Side-chain swaps in a nanobody against the bacterial UPF0235 protein COY07_02810

The target, UPF0235 protein COY07_02810: MNTKIVQLIEDLKAKSPLYIRVKVLPKSPKNEVVEVMEDGTYKIRIAAPAEGGKANAELIKFLKKALGANKITILSGKADRLKLIKVT

The starting nanobody: QVQLQESGGGLVQAGGSLRLSCTVSGRTSSRSIFGWFRQAAGKGREFVAAMFWSSGRTYHTDSVKGRFTISKDSAKNTMYLQMNSLKPEDTAVYYCAHSPGYQAGDFAEAYGNWGQGTQVTVSS

Computed backbone of the complex, before any changes:
Amino acid sequence: MNTKIVQLIEDLKAKSPLYIRVKVLPKSPKNEVVEVMEDGTYKIRIAAPAEGGKANAELIKFLKKALGANKITILSGKADRLKLIKVT
Amino acid sequence: QVQLQESGGGLVQAGGSLRLSCTVSGRTSSRSIFGWFRQAAGKGREFVAAMFWSSGRTYHTDSVKGRFTISKDSAKNTMYLQMNSLKPEDTAVYYCAHSPGYQAGDFAEAYGNWGQGTQVTVSS
Repeated sequence: MNTKIVQLIEDLKAKSPLYIRVKVLPKSPKNEVVEVMEDGTYKIRIAAPAEGGKANAELIKFLKKALGANKITILSGKADRLKLIKVT
Repeated sequence: QVQLQESGGGLVQAGGSLRLSCTVSGRTSSRSIFGWFRQAAGKGREFVAAMFWSSGRTYHTDSVKGRFTISKDSAKNTMYLQMNSLKPEDTAVYYCAHSPGYQAGDFAEAYGNWGQGTQVTVSS
């Protein structure tokens, strides 16, 4: 299991909801958390194109499954690669 | 449970300085984020500065950049906000806040624990 995913699961257990900043890298071969950037932003590869909300839908599905979350909400940046995400 | 207590507020002339303290008690992780927010009368809480505890990495809102400095004393479990070149528009109740993990530090709802606030009043 990805170390960054394990840490997010622990954070969610410690406090819900979580509010994280995510930078999406679309058109990737797989979904994965790549790194945490120096400002705390999670860089995430998404196996979907950016267009038509496809990357957003795939991001929500990925995070919900990976974190065992009840709901993933994009609060801002729906048309932007840099997004504010609520995890519950 | 994490508990936070602010101190160091008061009345100061424009151009003056104050240092706010935020004493932290309870269990925190090294991945914790701490922030300073302020609330002027009739307005919402505004982000001032945040710090990741372990790395010491910081952010400041543009209007205070170069005038305010967030820092810590790990031995005392205390975070500071050094406020220089104060202006009447800096008048507000200042709050410190904490959350576990690498959350969006400039977003007030990301923080799970808040102090009671300390008043800073800057007279012209």

On the target, the site spans a helix (Gln7, Asp11, Ala14), strands (including Leu18 to Arg21, Val36, Gly40, Tyr42, Leu75 and Leu84) and loops (including Lys15, Glu38 and Asp39). The nanobody's CDR1 meets the helix, CDR2 lies against Glu38 to Gly40, and CDR3 runs along Tyr19.

All structures and binding effects here come from computer modelling, not measurement. Residues are numbered sequentially along each chain, without an antibody scheme. Every swap is in the nanobody, and each variant is built on and compared with the baseline, the best design so far.

1. Y102I replaces a CDR3 tyrosine that rests on the target's Val36 and Tyr42. The swap is predicted to boost binding, and this variant becomes the baseline. Ile102 packs against Gly40 and Tyr42, and its backbone hydrogen-bonds to Asp11. The binder's Arg57 also gains a salt bridge to Glu38. A compact, branched side chain may let the loop settle closer to the helix than the ring does.

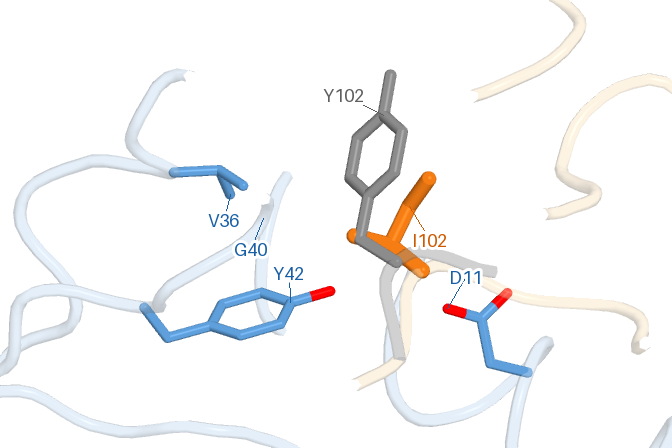
Y102I beside the target's Asp11, Val36, Gly40 and Tyr42, with the old side chain gray, the new one orange and target residues blue. Each close-up shows one of several predicted models, with close polar atoms joined by dashes; the text follows the consensus of the predictions, so the two can differ.

2. P100V, A104G and A110M all fall in CDR3. Pro100 touches the target's Ala14 and Lys15, Ala104 pairs backbones with Tyr19 and touches Arg21, and Ala110 lies on Tyr19. The variant ranks far worse and is dropped. Modelling finds no reliable pose, so there are no new contacts to read. Losing a proline and adding a glycine could loosen the loop, or methionine could crowd it.

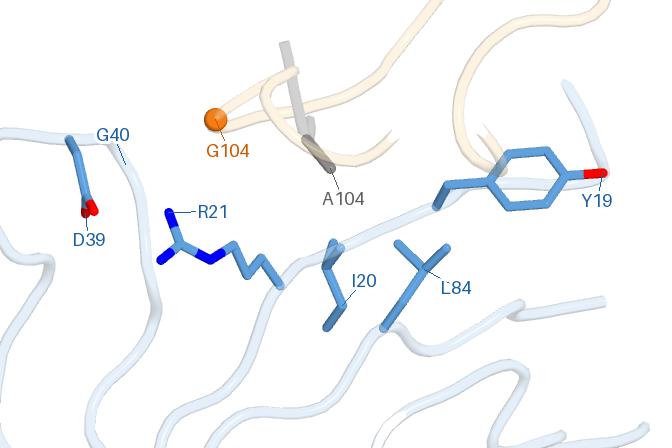
A104G with the target's Tyr19, Ile20, Arg21 and Leu84.

3. R57N removes a CDR2 salt bridge to the target's Glu38. In CDR3, F107Y adds a hydroxyl to the ring lying on Tyr19, Leu75 and Leu84, and G112D puts an acid where glycine grazes Lys15. The trio ranks better and joins the baseline. Asn57 still touches Glu38, Tyr107 keeps all three partners, and Asp112 forms a salt bridge with Lys15, which the binder's Gln103 now also contacts. The new charge pair is a plausible source of the gain, though no swap is tested alone.

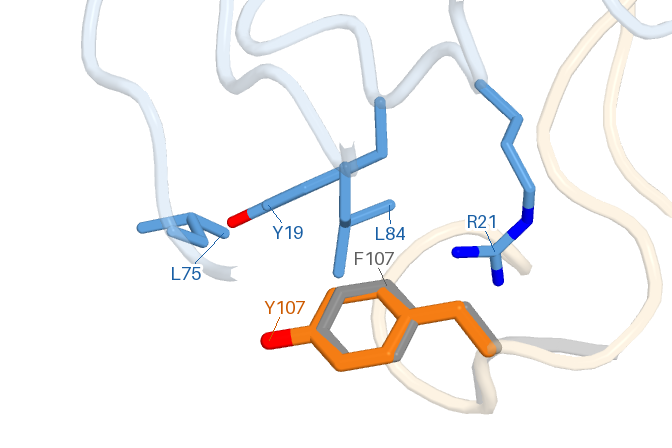
F107Y among the target's Tyr19, Arg21, Leu75 and Leu84.

4. A110L enlarges the small CDR3 side chain that sits against the target's Tyr19. Predicted binding diminishes sharply, and alanine stays. The variant cannot be placed on the target with confidence. Since this is the only swap, the likely lesson is that position 110 has little spare room, which would also fit the methionine in variant 2.

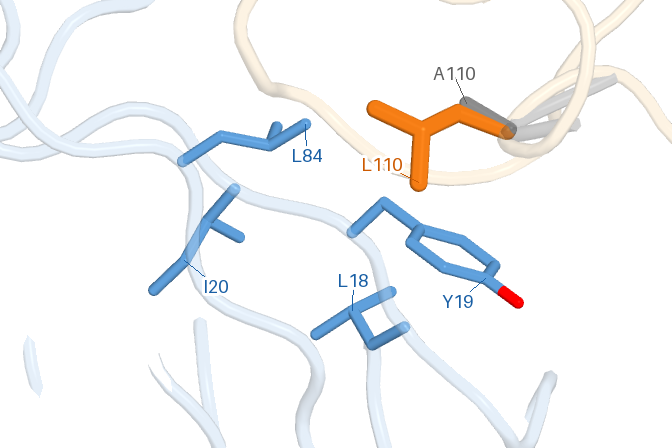
A110L overlaid on the baseline's pose, near the target's Leu18, Tyr19, Ile20 and Leu84.

5. P100A, G101E and Y107L alter three CDR3 residues: the proline on the target's Lys15, a glycine that brushes Asp11, and the ring on Tyr19, Leu75 and Leu84. This combination ranks much worse and is set aside. No dependable pose emerges. Glutamate could be repelled by Asp11, and leucine offers less surface than a ring, but the causes cannot be separated.

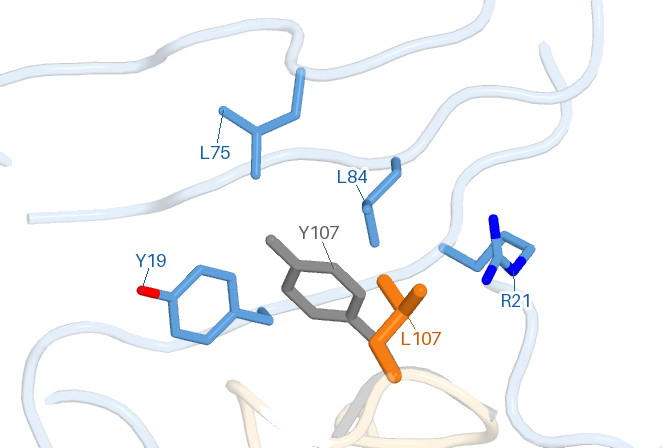
Y107L superimposed on the baseline's pose, with the target's Tyr19, Arg21, Leu75 and Leu84.

6. Q103G and D112A trim two CDR3 side chains. Gln103 packs against the target's Lys15, Leu18 and Tyr19 and hydrogen-bonds to the Tyr19 backbone, while Asp112 pairs with Lys15. The variant is predicted to diminish binding greatly, so both residues stay. Gly103 only skims the surface, and Ala112 touches Lys15 without a charge to offer. The binder's Pro100, Ile102 and Ala104 lose contacts too, suggesting that one or both polar side chains help seat the whole loop.

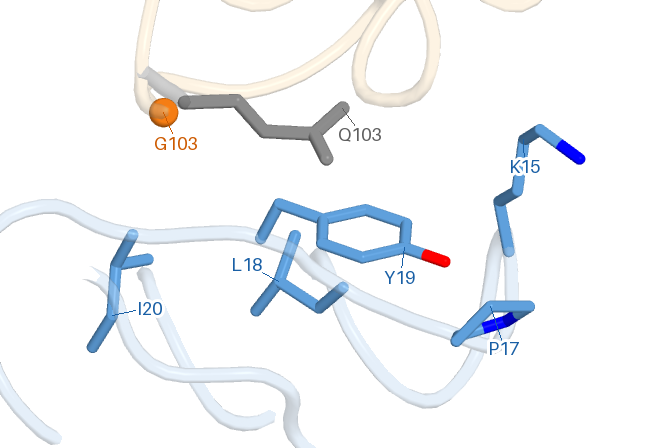
Q103G beside the target's Lys15, Pro17, Leu18, Tyr19 and Ile20.

7. F52Y adds a hydroxyl to the CDR2 ring on the target's Asp39 and Gly40. In CDR3, A104S adds one beside Tyr19 and Arg21, and E109D shortens an acid resting on Tyr19. The result ranks worse, leaving the baseline as it is. Yet the old contacts survive, Tyr52 gains a hydrogen bond to the Asp39 backbone, and Ser104 gains one to Arg21. The contacts do not explain the loss, although polar groups must shed water to bind and new hydrogen bonds may not repay that cost.

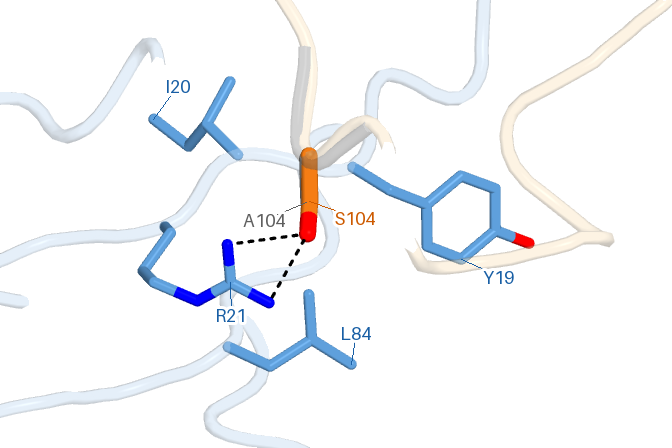
A104S next to the target's Tyr19, Ile20, Arg21 and Leu84.

8. I102Y restores the original tyrosine where isoleucine packs on the target's Gly40 and Tyr42 and bonds through its backbone to Asp11. The reversal ranks far worse and is discarded. Tyr102 makes only glancing contact with Asp11, Ile20 and Tyr42. The binder's Ala104 picks up Ile20, but Pro100 and Gln103 both leave Lys15. As in variant 1, the ring appears to seat the loop less well than isoleucine.

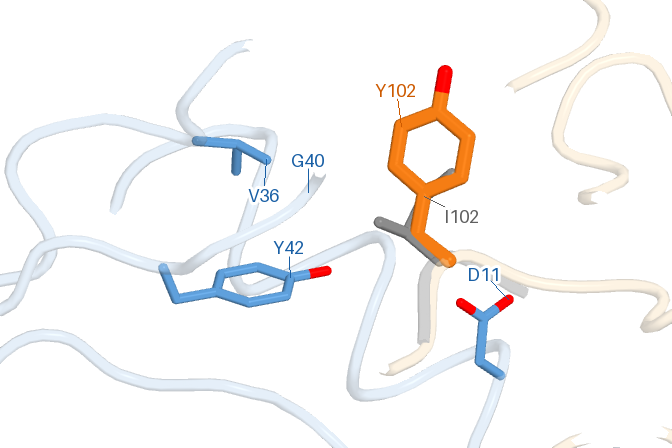
I102Y with the target's Asp11, Val36, Gly40 and Tyr42.

9. F52R and A104K introduce two positive charges, one in CDR2 where phenylalanine covers the target's Asp39 and Gly40, the other in CDR3 where alanine meets Tyr19 and Arg21. A large drop in binding is predicted, and neither is kept. The model yields no convincing complex. Arginine might seem suited to the acidic loop, but a long, positive lysine beside Arg21 could bring both crowding and repulsion.

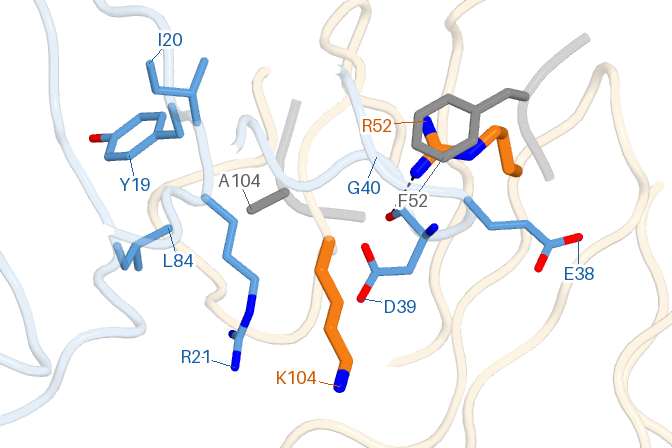
A104K and F52R, with the target's Tyr19, Arg21, Glu38, Asp39 and Gly40.

10. G101S gives a side chain to the CDR3 glycine near the target's Asp11, and A104P changes the residue that pairs backbones with Tyr19. The pair ranks far below the baseline, which stands. Ser101 touches Asp11, and Pro104 packs against Tyr19, Ile20, Arg21 and Leu84. However, the backbone bond to Tyr19 disappears, as do the binder's Ile102 contacts with Asp11 and Tyr42. Proline has no amide hydrogen to donate, and its extra packing probably cannot replace that backbone pairing.

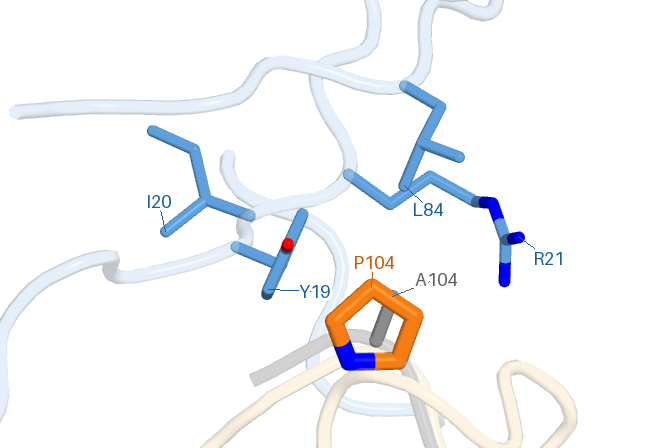
A104P against the target's Tyr19, Ile20, Arg21 and Leu84.

11. S99L, I102Y and Y107F change CDR3 where Ser99 touches the target's Lys15, Ile102 meets Asp11, Gly40 and Tyr42, and Tyr107 covers Tyr19, Leu75 and Leu84. This variant ranks worse and is not carried forward. Leu99 finds no stable partner, while Phe107 keeps the ring's contacts. Tyr102 now hydrogen-bonds to Lys4 and, through its backbone, to Tyr42. The binder's Pro100 and Gln103 again leave Lys15, and Arg31 loses its bond to Gln7. The echo of variant 8 points to tyrosine shifting the loop, though the loss here is milder.

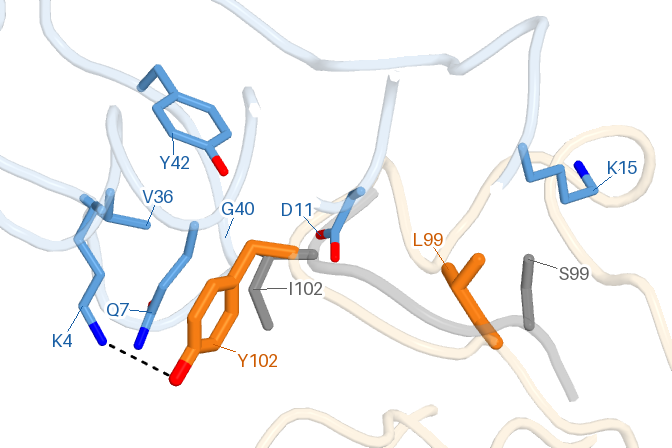
I102Y and S99L, with the target's Lys4, Asp11, Lys15 and Tyr42.

12. R31Q neutralizes the CDR1 arginine that hydrogen-bonds to the target's Gln7 and forms a salt bridge with Asp11. Y59G strips the CDR2 ring from Asp39, and Y107L replaces the CDR3 ring on Tyr19, Leu75 and Leu84. Together they are predicted to diminish binding severely, and the baseline holds. Gln31 merely touches Gln7, Gly59 has no lasting contact, and Leu107 misses Leu75. The binder's Ile102 gains Val36 but loses its bond to Asp11. With all three CDRs giving something up, the cost may well be shared.

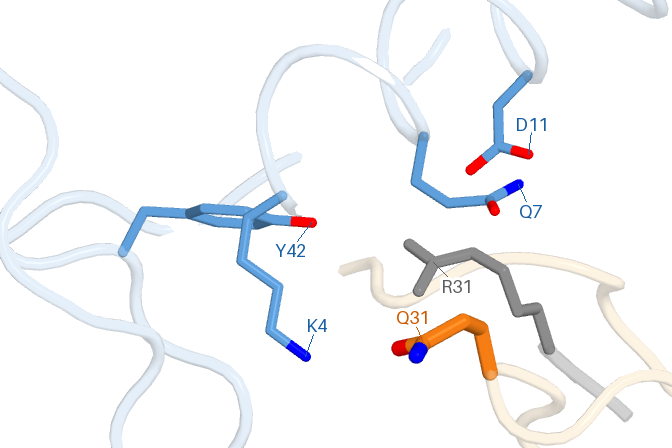
R31Q near the target's Lys4, Gln7, Asp11 and Tyr42.

13. F52L and W53L turn two CDR2 aromatics into leucines. Phe52 lies on the target's Asp39 and Gly40, while Trp53 has no consistent target contact. Modelling predicts a boost in binding, and both swaps enter the baseline. Leu52 touches only Asp39, Leu53 remains without a partner, and the binder's Ile102 now reaches Val36. These contacts say little about the gain, though less bulk in CDR2 may let CDR3 fit more closely.

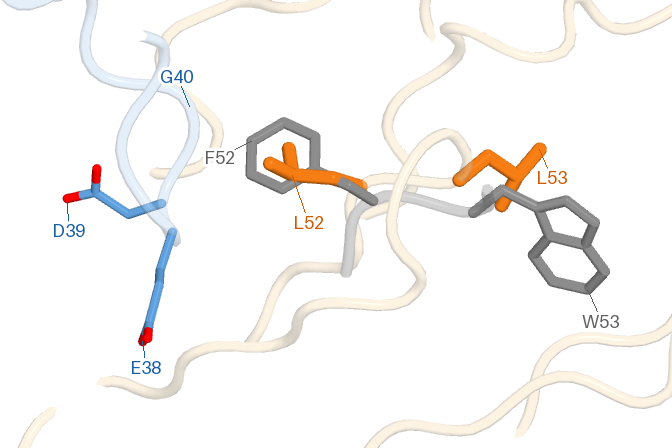
F52L and W53L by the target's Glu38, Asp39 and Gly40.

14. I102H and Q103F place rings at neighboring CDR3 positions. Ile102 meets the target's Asp11, Val36 and Gly40, and Gln103 lies along Lys15, Leu18 and Tyr19. The variant ranks far worse, so both are rejected. His102 makes only faint contacts, without the bond to Asp11. Phe103 touches just Tyr19 and loses the hydrogen bond to its backbone. Histidine may share tyrosine's awkward fit at 102, and phenylalanine has no polar group to stand in for glutamine's amide.

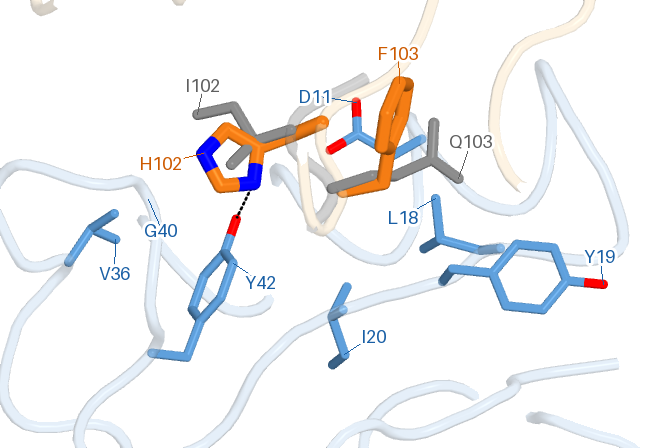
Q103F and I102H, with the target's Asp11, Leu18, Tyr19, Val36 and Gly40.

15. G101R and A110Y put large side chains at two small CDR3 positions, the glycine near the target's Asp11 and the alanine on Tyr19. Binding is predicted to diminish steeply, and the baseline is unchanged. No trustworthy pose is found. Arginine could in principle pair with Asp11, but variant 4 suggests that bulk at 110 may be enough to spoil the fit.

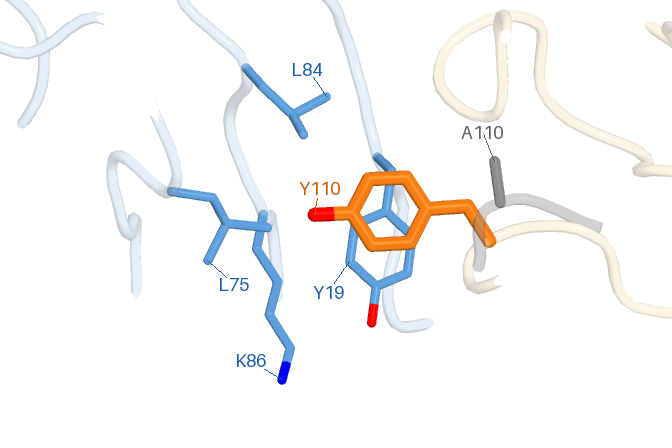
A110Y laid onto the baseline's pose, near the target's Tyr19, Leu75, Leu84 and Lys86.

16. R31F replaces the CDR1 arginine, which now bonds to the target's Gln7 and Tyr42 as well as pairing with Asp11. N57K changes a CDR2 asparagine that hydrogen-bonds to the Glu38 backbone. These swaps rank much worse and are left behind. Lys57 gains a salt bridge with Glu38, but Phe31 only touches Gln7, and the binder's Ser99 and Pro100 lose Lys15. One charge pair at the acidic loop seems a poor trade for arginine's network at the helix.

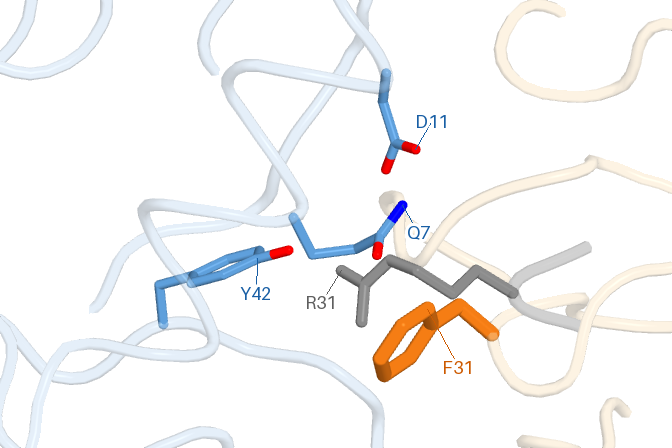
R31F facing the target's Gln7, Asp11 and Tyr42.

17. R31W changes the same CDR1 arginine on the target's Gln7, Asp11 and Tyr42. In CDR3, P100R replaces the proline on Ala14 and Lys15, and Y107P the ring on Tyr19, Leu75 and Leu84. The variant ranks far worse and is not adopted. Its position on the target is uncertain. Plausible causes include the lost salt bridge, a positive charge next to Lys15, and a proline distorting the loop.

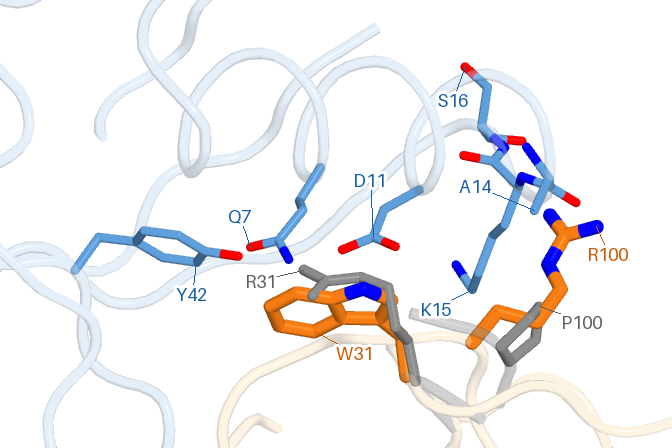
R31W and P100R mapped onto the baseline's pose, with the target's Gln7, Asp11, Ala14, Lys15 and Tyr42.

The best design overall is variant 13, which carries F52L, W53L, R57N, Y102I, F107Y and G112D. It ranks far better than the starting nanobody, and its interface is predicted with confidence.

Its sequence: QVQLQESGGGLVQAGGSLRLSCTVSGRTSSRSIFGWFRQAAGKGREFVAAMLLSSGNTYHTDSVKGRFTISKDSAKNTMYLQMNSLKPEDTAVYYCAHSPGIQAGDYAEAYDNWGQGTQVTVSS

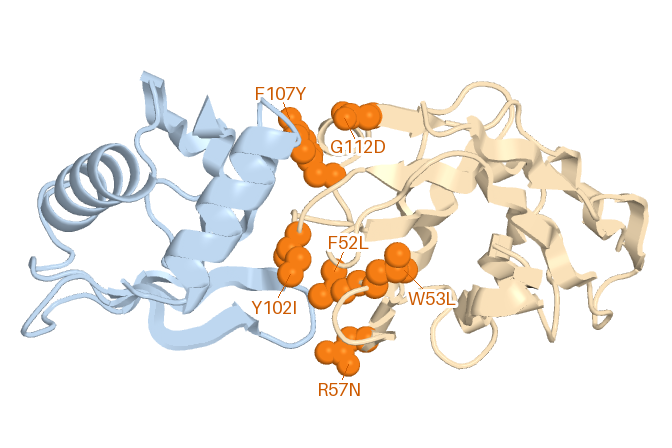
The whole final complex, with the target pale blue, the nanobody pale orange and side chains that differ from the start as orange spheres.

The predictions favor a binder whose CDR3 fits closely around the target's Tyr19 and Lys15. That means glutamine at 103 and alanine at 104 to bond with the Tyr19 backbone, an aromatic ring at 107 over Tyr19, Leu75 and Leu84, and a small alanine at 110. Isoleucine at 102 is preferred to tyrosine, and Pro100 and Gly101 are best left alone. Charges are matched across the interface: the binder's Arg31 with Asp11, Asp106 with Arg21, and Asp112 with Lys15. In CDR2, leucines at 52 and 53, Asn57 and Tyr59 make up the favored set beside the target's acidic loop.

The predictions argue against bulk at 110, rings at 102, proline or lysine at 104, and giving up Arg31 or Gln103. Only the preferences at 102 and 110 rest on single swaps, so the others are less certain. An added hydrogen bond or salt bridge does not by itself make a better design, and those that come with lost contacts around Asp11, Lys15 and Tyr19 are best avoided.